# Mutating a minibinder against an immunity protein 35 domain-containing protein

The starting design was a 94-residue minibinder that laid its third helix across helical and strand residues of its target, an immunity protein 35 domain-containing protein from Rhodobacterales. All structures, and every verdict on binding, came from computation rather than measurement.

Target sequence, possibly a single domain: MAEEQQTLTAEAIVDKAFDYFEKLVSRGKQLDGVLLEGLEPEDDGWIVSIGFNGRRYETSEPTSPSAMAALSGFGSKTTKTVREVRHFHLDKQGNFQRLT

Starting binder: SSRAGLERLIRSYFGGGVRSLFRPASAIDEEMKSMSAEEKIRFLRNRLIVVRLNMKRALKKTDHPEVRAEIIREARINYLNIKRMLKEAIKEAQ

This is the structural model for those sequences.
């Protein structure tokens, strides 16, 4: 049945990409919101996109600028999180090519 | 209550709950605003694959039957919503 060298399934490719994510992006850090964001074929492999909650910043801009929102902004700040995405380019055997 | 206990258990595996395992529909809609009908079709087909894989990866992290049931339920909701969007994009392309 099994060849010694075979094209990996999409699930196996994604698993390898998460292994590379741990080695190259997390590197022992506890990143938040780690999630598969995309899986795209390319000529001789796959692009696996893995997202996480990255940079946080505080803002006093409410979603609704009303008198109550302005009053609530006194001493109040909203923390927003920007999603960051890394694109892992793997060949059909799951070998790492590049990170973008 | 048992519901609150289940939610705490879910968050012990997934800090944002089961909904955090899938992109919200509003984010998908926002991303599609700049796409042609053909681009939407390709994007949504990819999203169907991603939903299934995210479900499978989440299921590997827990053996708890009630947590697994919640993962599957949320995945199905997201899958069916994306299929609806895909049907609409296919009609738009015609």

Along the target's strand, binder Asn46, Arg47 and Asn54 hydrogen-bonded to the backbone of Leu39, Glu37 and Leu36, respectively, with binder Val50 packed among them. Binder Leu53 lay between target Glu11 and Leu36. Salt bridges flanked this core: binder Arg42 paired with target Glu40 at one end, and at the other, binder Lys56 met target Glu11 while binder Arg57 and Lys60 met target Asp15.

Round 1. S20Q and N54F changed a loop serine that grazed target Leu35 and the asparagine that rested on that leucine while bonding to the Leu36 backbone. Basically, the pair pushed predicted binding far downward. No reliable pose emerged. Phenylalanine cannot make that side-chain hydrogen bond, a plausible cause, though neither mutation was tested alone.

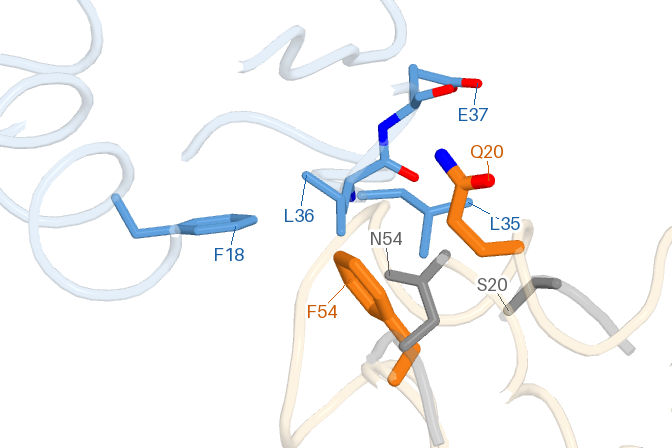
N54F and S20Q laid onto the earlier design's pose, with old side chains gray, new ones orange, and target Phe18, Leu35, Leu36 and Glu37 blue. Throughout, dashed lines are the polar contacts of just the one model drawn; the text follows the consensus of the predictions, so the two can differ.

Round 2. R23Q and V50F replaced a loop arginine that brushed target Glu37 and the valine lying against target Leu36, Glu37 and Gly38. When they were introduced into the starting design, modelled binding declined steeply. The binder could not be placed with confidence, perhaps because a phenyl ring was too bulky so close to the strand.

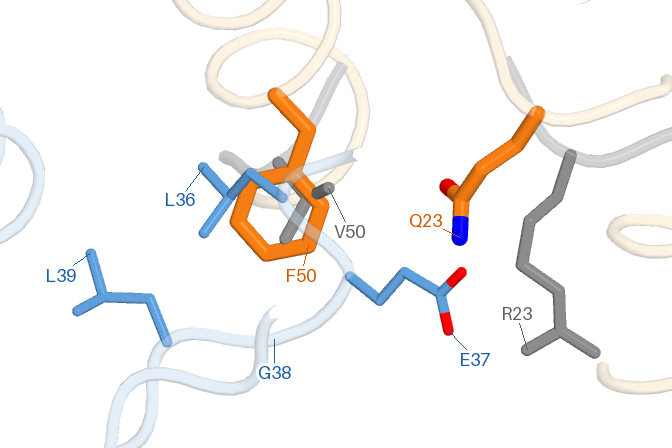
V50F and R23Q, with target Leu36 through Leu39.

Round 3. L21W and R57N altered a loop leucine at the edge of target Leu35 and the arginine that paired with target Asp15 and leaned on Phe18. They yielded a binder predicted to grip far less firmly. Its position was uncertain. Losing the arginine's charge and reach may have mattered, but the tryptophan could have contributed too.

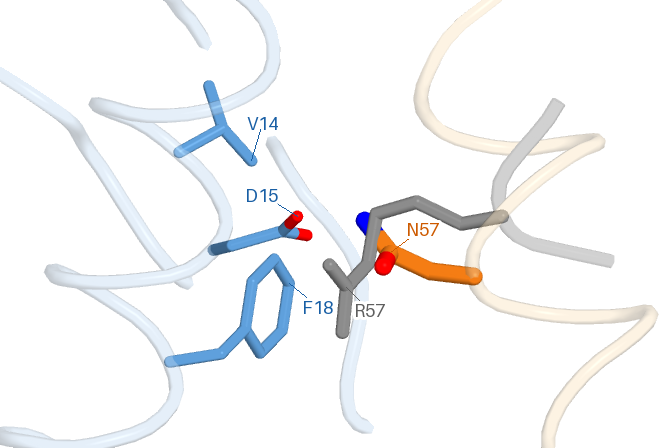
R57N, with target Val14, Asp15 and Phe18.

Round 4. R57A, on its own, trimmed away the side chain that reached target Asp15 and Phe18. It would seem that this left predicted affinity much lower. No convincing pose remained, suggesting that the arginine's salt bridge, its packing on the aromatic ring, or both had anchored this end of the helix.

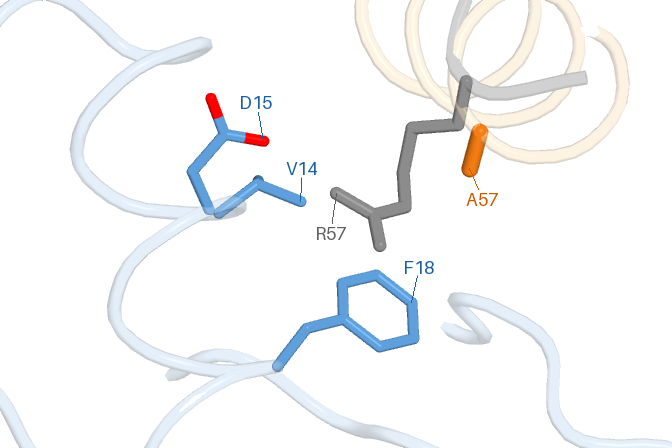
R57A, with target Val14, Asp15 and Phe18.

Round 5. S20A removed the hydroxyl from the serine skimming target Leu35. Given this mutation, the model expected essentially unaltered binding. Alanine made the same glancing contact, so the hydroxyl probably contributed little. The starting design remained the best design so far.

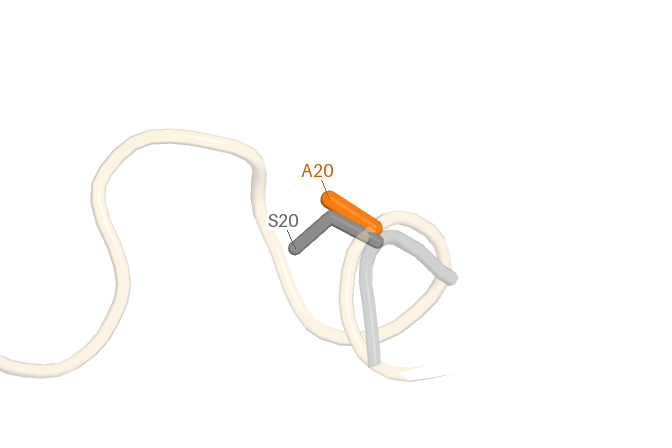
S20A, with no target residue near enough to draw.

Round 6. V50M lengthened the side chain sitting over target Leu36, Glu37 and Gly38. In the prediction, it seemed strongly unfavorable to binding. There was no dependable pose to inspect. Glycine lets a neighboring helix approach closely, and the space over target Gly38 may have suited a compact, branched residue better than a long one.

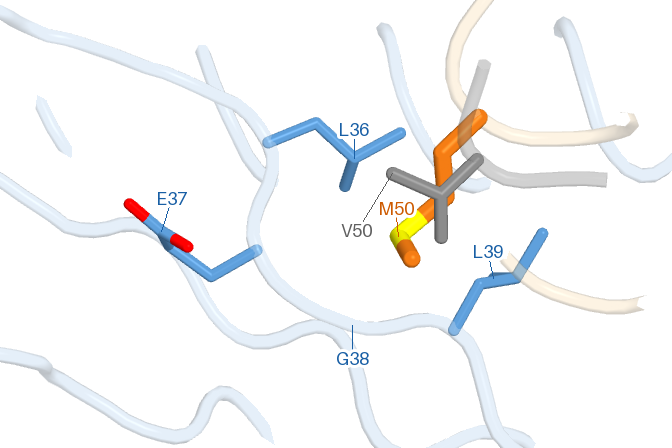
V50M, with target Leu36 through Leu39.

Round 7. L21F and I49E changed residues in faint contact with target Leu35 and Leu39, respectively. Together they pushed computed binding downward. Phenylalanine settled against target Leu35, while glutamate only grazed target Ala10. A charge beside nonpolar surface might have cost more than the packing gained, although the two effects were not separated.

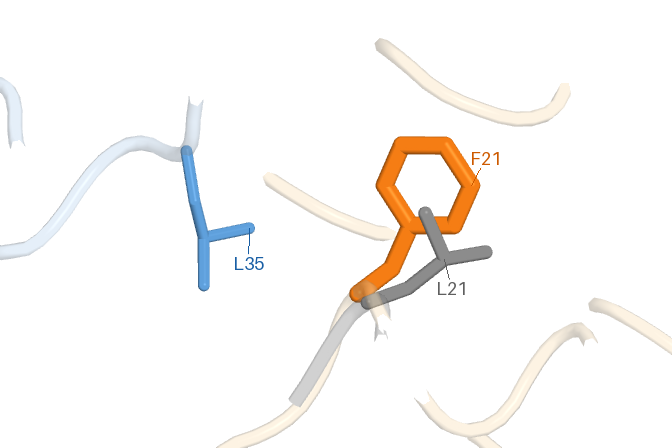
L21F, with target Leu35.

Round 8. R23K and R57Y replaced the arginine brushing target Glu37 and the one engaging target Asp15 and Phe18. When both entered the best design so far, predicted binding declined. The pose shifted: the lysine had no lasting contact, the tyrosine lay against target Val14 and Phe18 and hydrogen-bonded to Asp15, and binder Leu21 settled onto target Leu35. A neutral hydrogen bond may have only partly replaced the salt bridge.

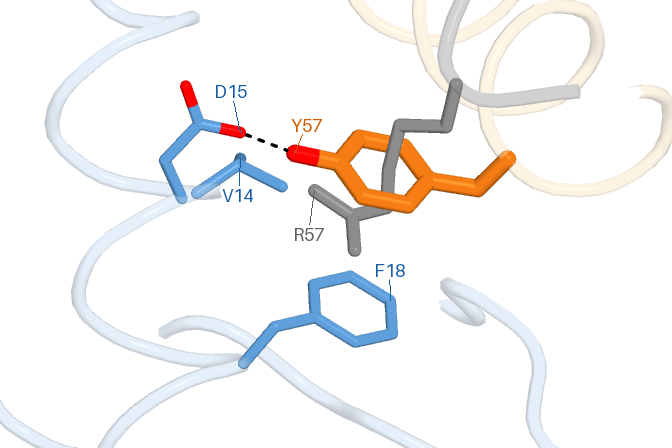
R57Y, with target Val14, Asp15 and Phe18.

Round 9. K56R and R57K swapped the basic residues paired with target Glu11 and Asp15. The swap yielded a binder expected to hold far more weakly. It had no trustworthy pose despite an unchanged net charge, which suggested that side-chain length and hydrogen-bonding geometry mattered at one or both positions.

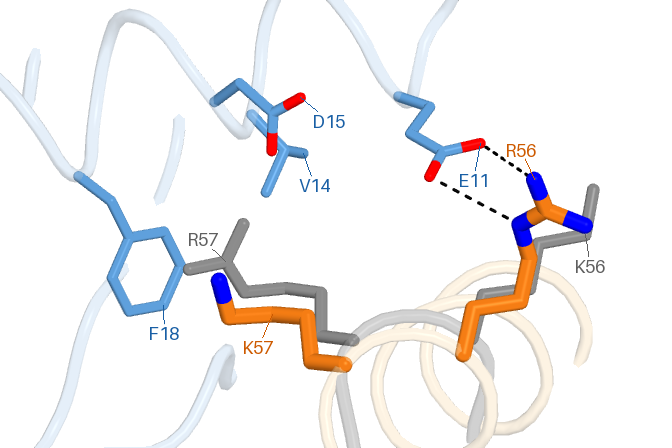
K56R and R57K, with target Glu11, Val14, Asp15 and Phe18.

Round 10. N46S shortened the residue bonded to the target's Leu39 backbone, and V50I added a carbon to the valine over target Leu36, Glu37 and Gly38. The pair left predicted affinity much higher, and both were carried forward. Serine kept the backbone bond, and isoleucine covered target Leu36 and Gly38. Binder Leu53 gained packing with target Val14, while binder Asn54 lost it with target Leu35. The helix may have seated more snugly, but neither mutation could be credited alone.

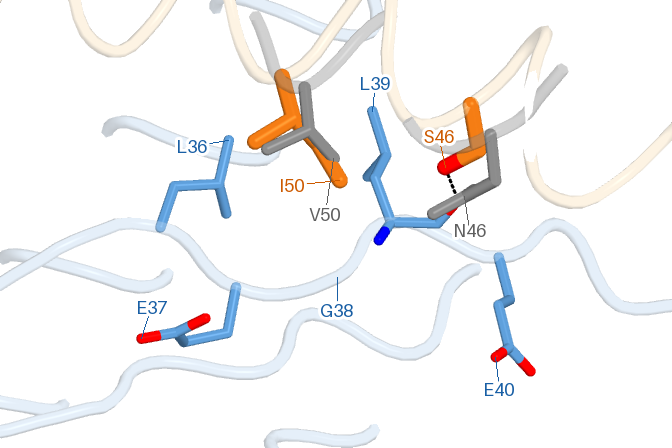
N46S and V50I, with target Leu36 through Glu40.

Round 11. K56N replaced the lysine paired with target Glu11. Given this mutation, the model expected greatly diminished binding relative to the new best design. Asparagine scarcely reached the glutamate, and binder Leu53 lost its packing with target Val14, although binder Asn54 regained target Leu35. The salt bridge probably helped hold the binder against the target's helix.

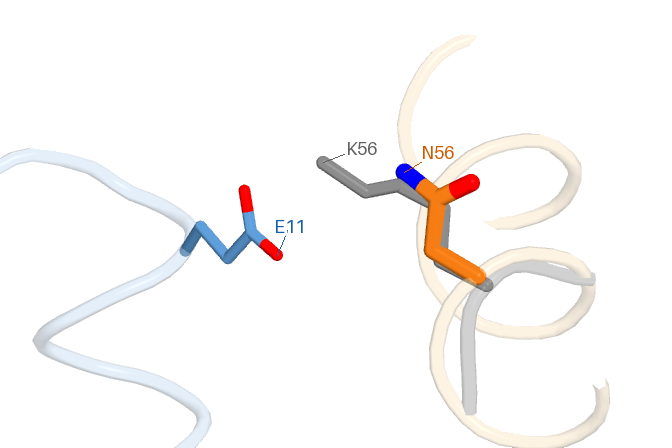
K56N, with target Glu11.

Round 12. S46R put a long, charged side chain where serine had bonded to the target's Leu39 backbone. Placed in the best design so far, it seemed unfavorable to modelled binding. Yet arginine kept that bond, lay against target Glu40 and Pro41, and formed a salt bridge with Glu40. The contacts did not explain the decline.

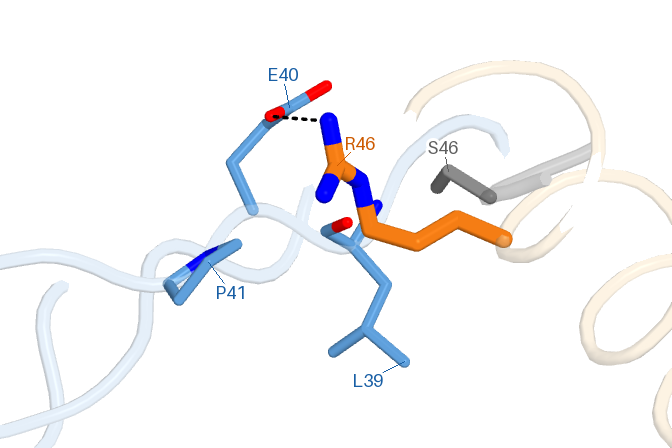
S46R, with target Leu39, Glu40 and Pro41.

Round 13. L53M and N54L changed the leucine nestled among target Glu11, Val14 and Leu36 and the asparagine that touched Leu36 and bonded to its backbone. Basically, they drove predicted binding sharply downward. No credible pose was found. Leucine resembles asparagine in size but lacks its amide, so the lost hydrogen bond was again a suspect, alongside the methionine.

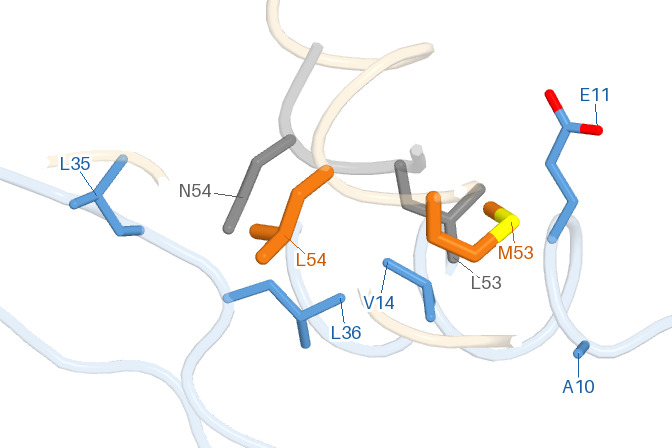
L53M and N54L, with target Ala10, Glu11, Val14, Leu35 and Leu36.

Round 14. R57I put a hydrophobic residue in place of the arginine contacting target Asp15 and Phe18. When it was introduced, computed binding declined heavily. Isoleucine still rested on target Phe18 but could not pair with Asp15, implying that nonpolar contact alone was insufficient here.

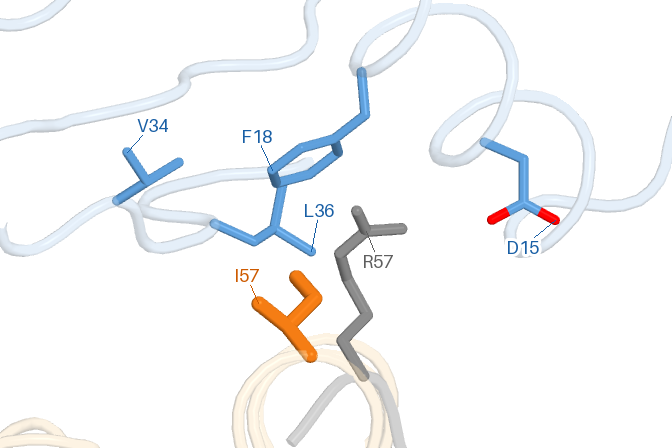
R57I, with target Asp15, Phe18, Val34 and Leu36.

Round 15. L53Y enlarged the leucine lying among target Glu11, Val14 and Leu36. It yielded a binder predicted to grip more firmly, and it was kept. Tyrosine retained those contacts, reached target Phe18 and hydrogen-bonded to Asp15. Binder Ile49 and Asn54 also gained packing with target Leu39 and Leu35, respectively. A ring tipped with a hydroxyl apparently suited this hydrophobic patch and its acidic rim.

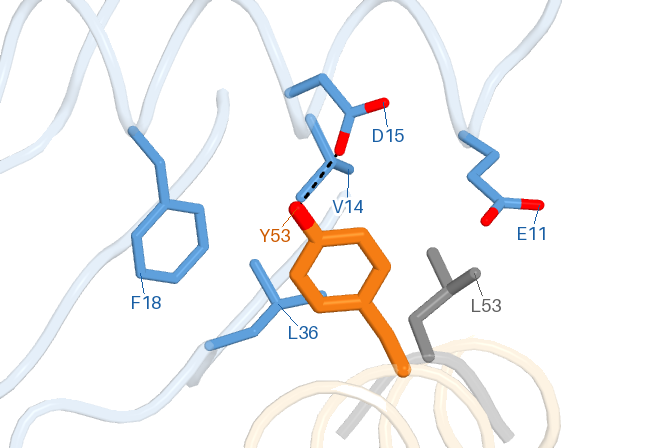
L53Y, with target Glu11, Val14, Asp15, Phe18 and Leu36.

Round 16. Y53H and N54I replaced that tyrosine, which spanned the target's helix and Leu36, and the asparagine bonded to the Leu36 backbone. It would seem that they left expected affinity far lower. The binder's placement became unreliable. The smaller ring could have contributed, as could losing the asparagine's hydrogen bond.

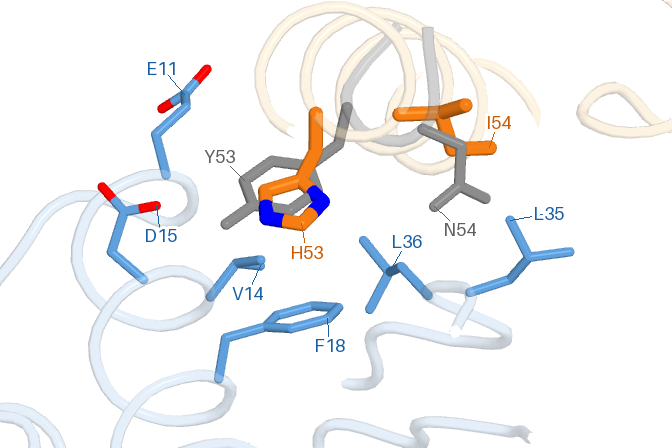
Y53H and N54I, with target Glu11, Val14, Asp15, Phe18, Leu35 and Leu36.

Round 17. I49T put a smaller, more polar residue where isoleucine leaned on target Leu39. Given this mutation, the model expected about the same binding, and it was not kept. Threonine still met that leucine, suggesting that the contact did not require the full isoleucine.

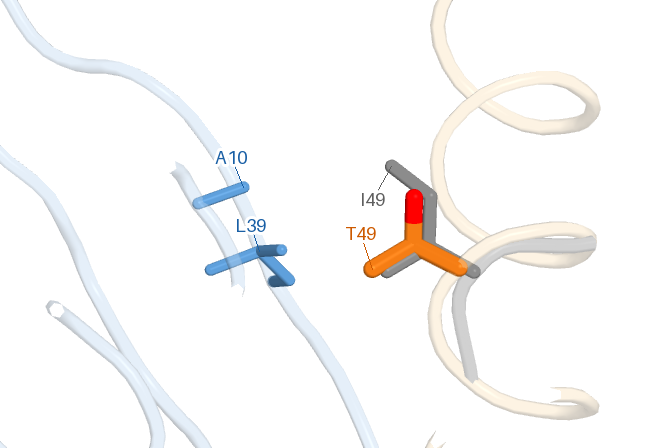
I49T, with target Ala10 and Leu39.

Round 18. I49F exchanged the same isoleucine beside target Leu39 for an aromatic residue. In the best design so far, it seemed inconsequential for predicted binding, so isoleucine stayed. Phenylalanine spread across target Ala10, Glu11, Val14, Leu36 and Leu39, and the contacts left it unclear why broader packing brought no gain.

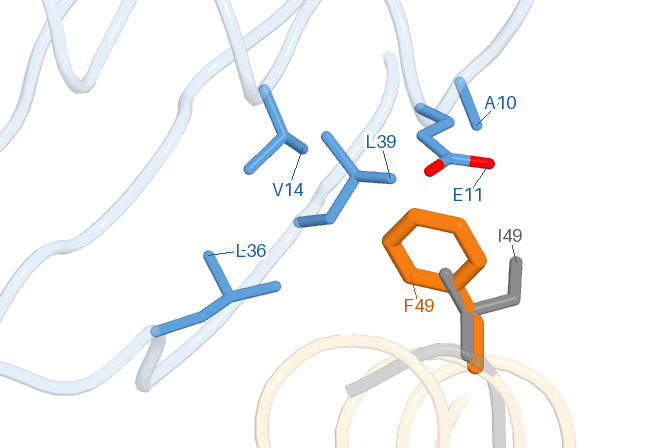
I49F, with target Ala10, Glu11, Val14, Leu36 and Leu39.

The best design overall came from round 15 and carried N46S, V50I and L53Y. It had a confidently modelled interface and was predicted to bind far better than the start.

Final binder: SSRAGLERLIRSYFGGGVRSLFRPASAIDEEMKSMSAEEKIRFLRSRLIIVRYNMKRALKKTDHPEVRAEIIREARINYLNIKRMLKEAIKEAQ

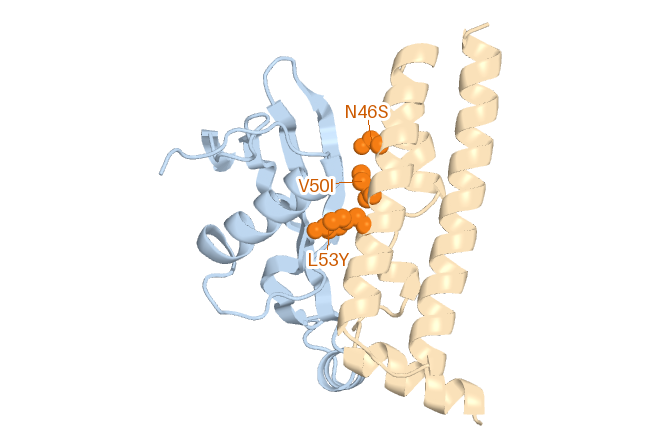
The final complex, with the target pale blue, the binder pale orange, and the side chains changed by N46S, V50I and L53Y as orange spheres.

Against this target, the predictions favored a helix whose side chains hydrogen-bonded to the strand's backbone, as binder Ser46, Arg47 and Asn54 did. At its center, they favored a compact, branched hydrophobic residue at binder position 50, over target Gly38, with isoleucine doing best in the company of Ser46. Beside it, binder Tyr53 supplied both hydrophobic packing and a hydrogen bond to target Asp15.

They also favored binder Lys56 opposite target Glu11, and binder Arg57. In the final model that arginine rested on target Phe18 without its earlier salt bridge to Asp15, so its role may have shifted, and binder Arg23 paired with target Glu37. Binder position 20 tolerated alanine, and position 49 threonine or phenylalanine, without predicted gain.

The binder changes that the predictions argued against were long or aromatic residues at 50, arginine at 46, a short neutral residue at 56, and every replacement tried at 57. Hydrophobic residues at 54 and glutamate at 49 also looked best avoided, although these were only tested alongside other mutations.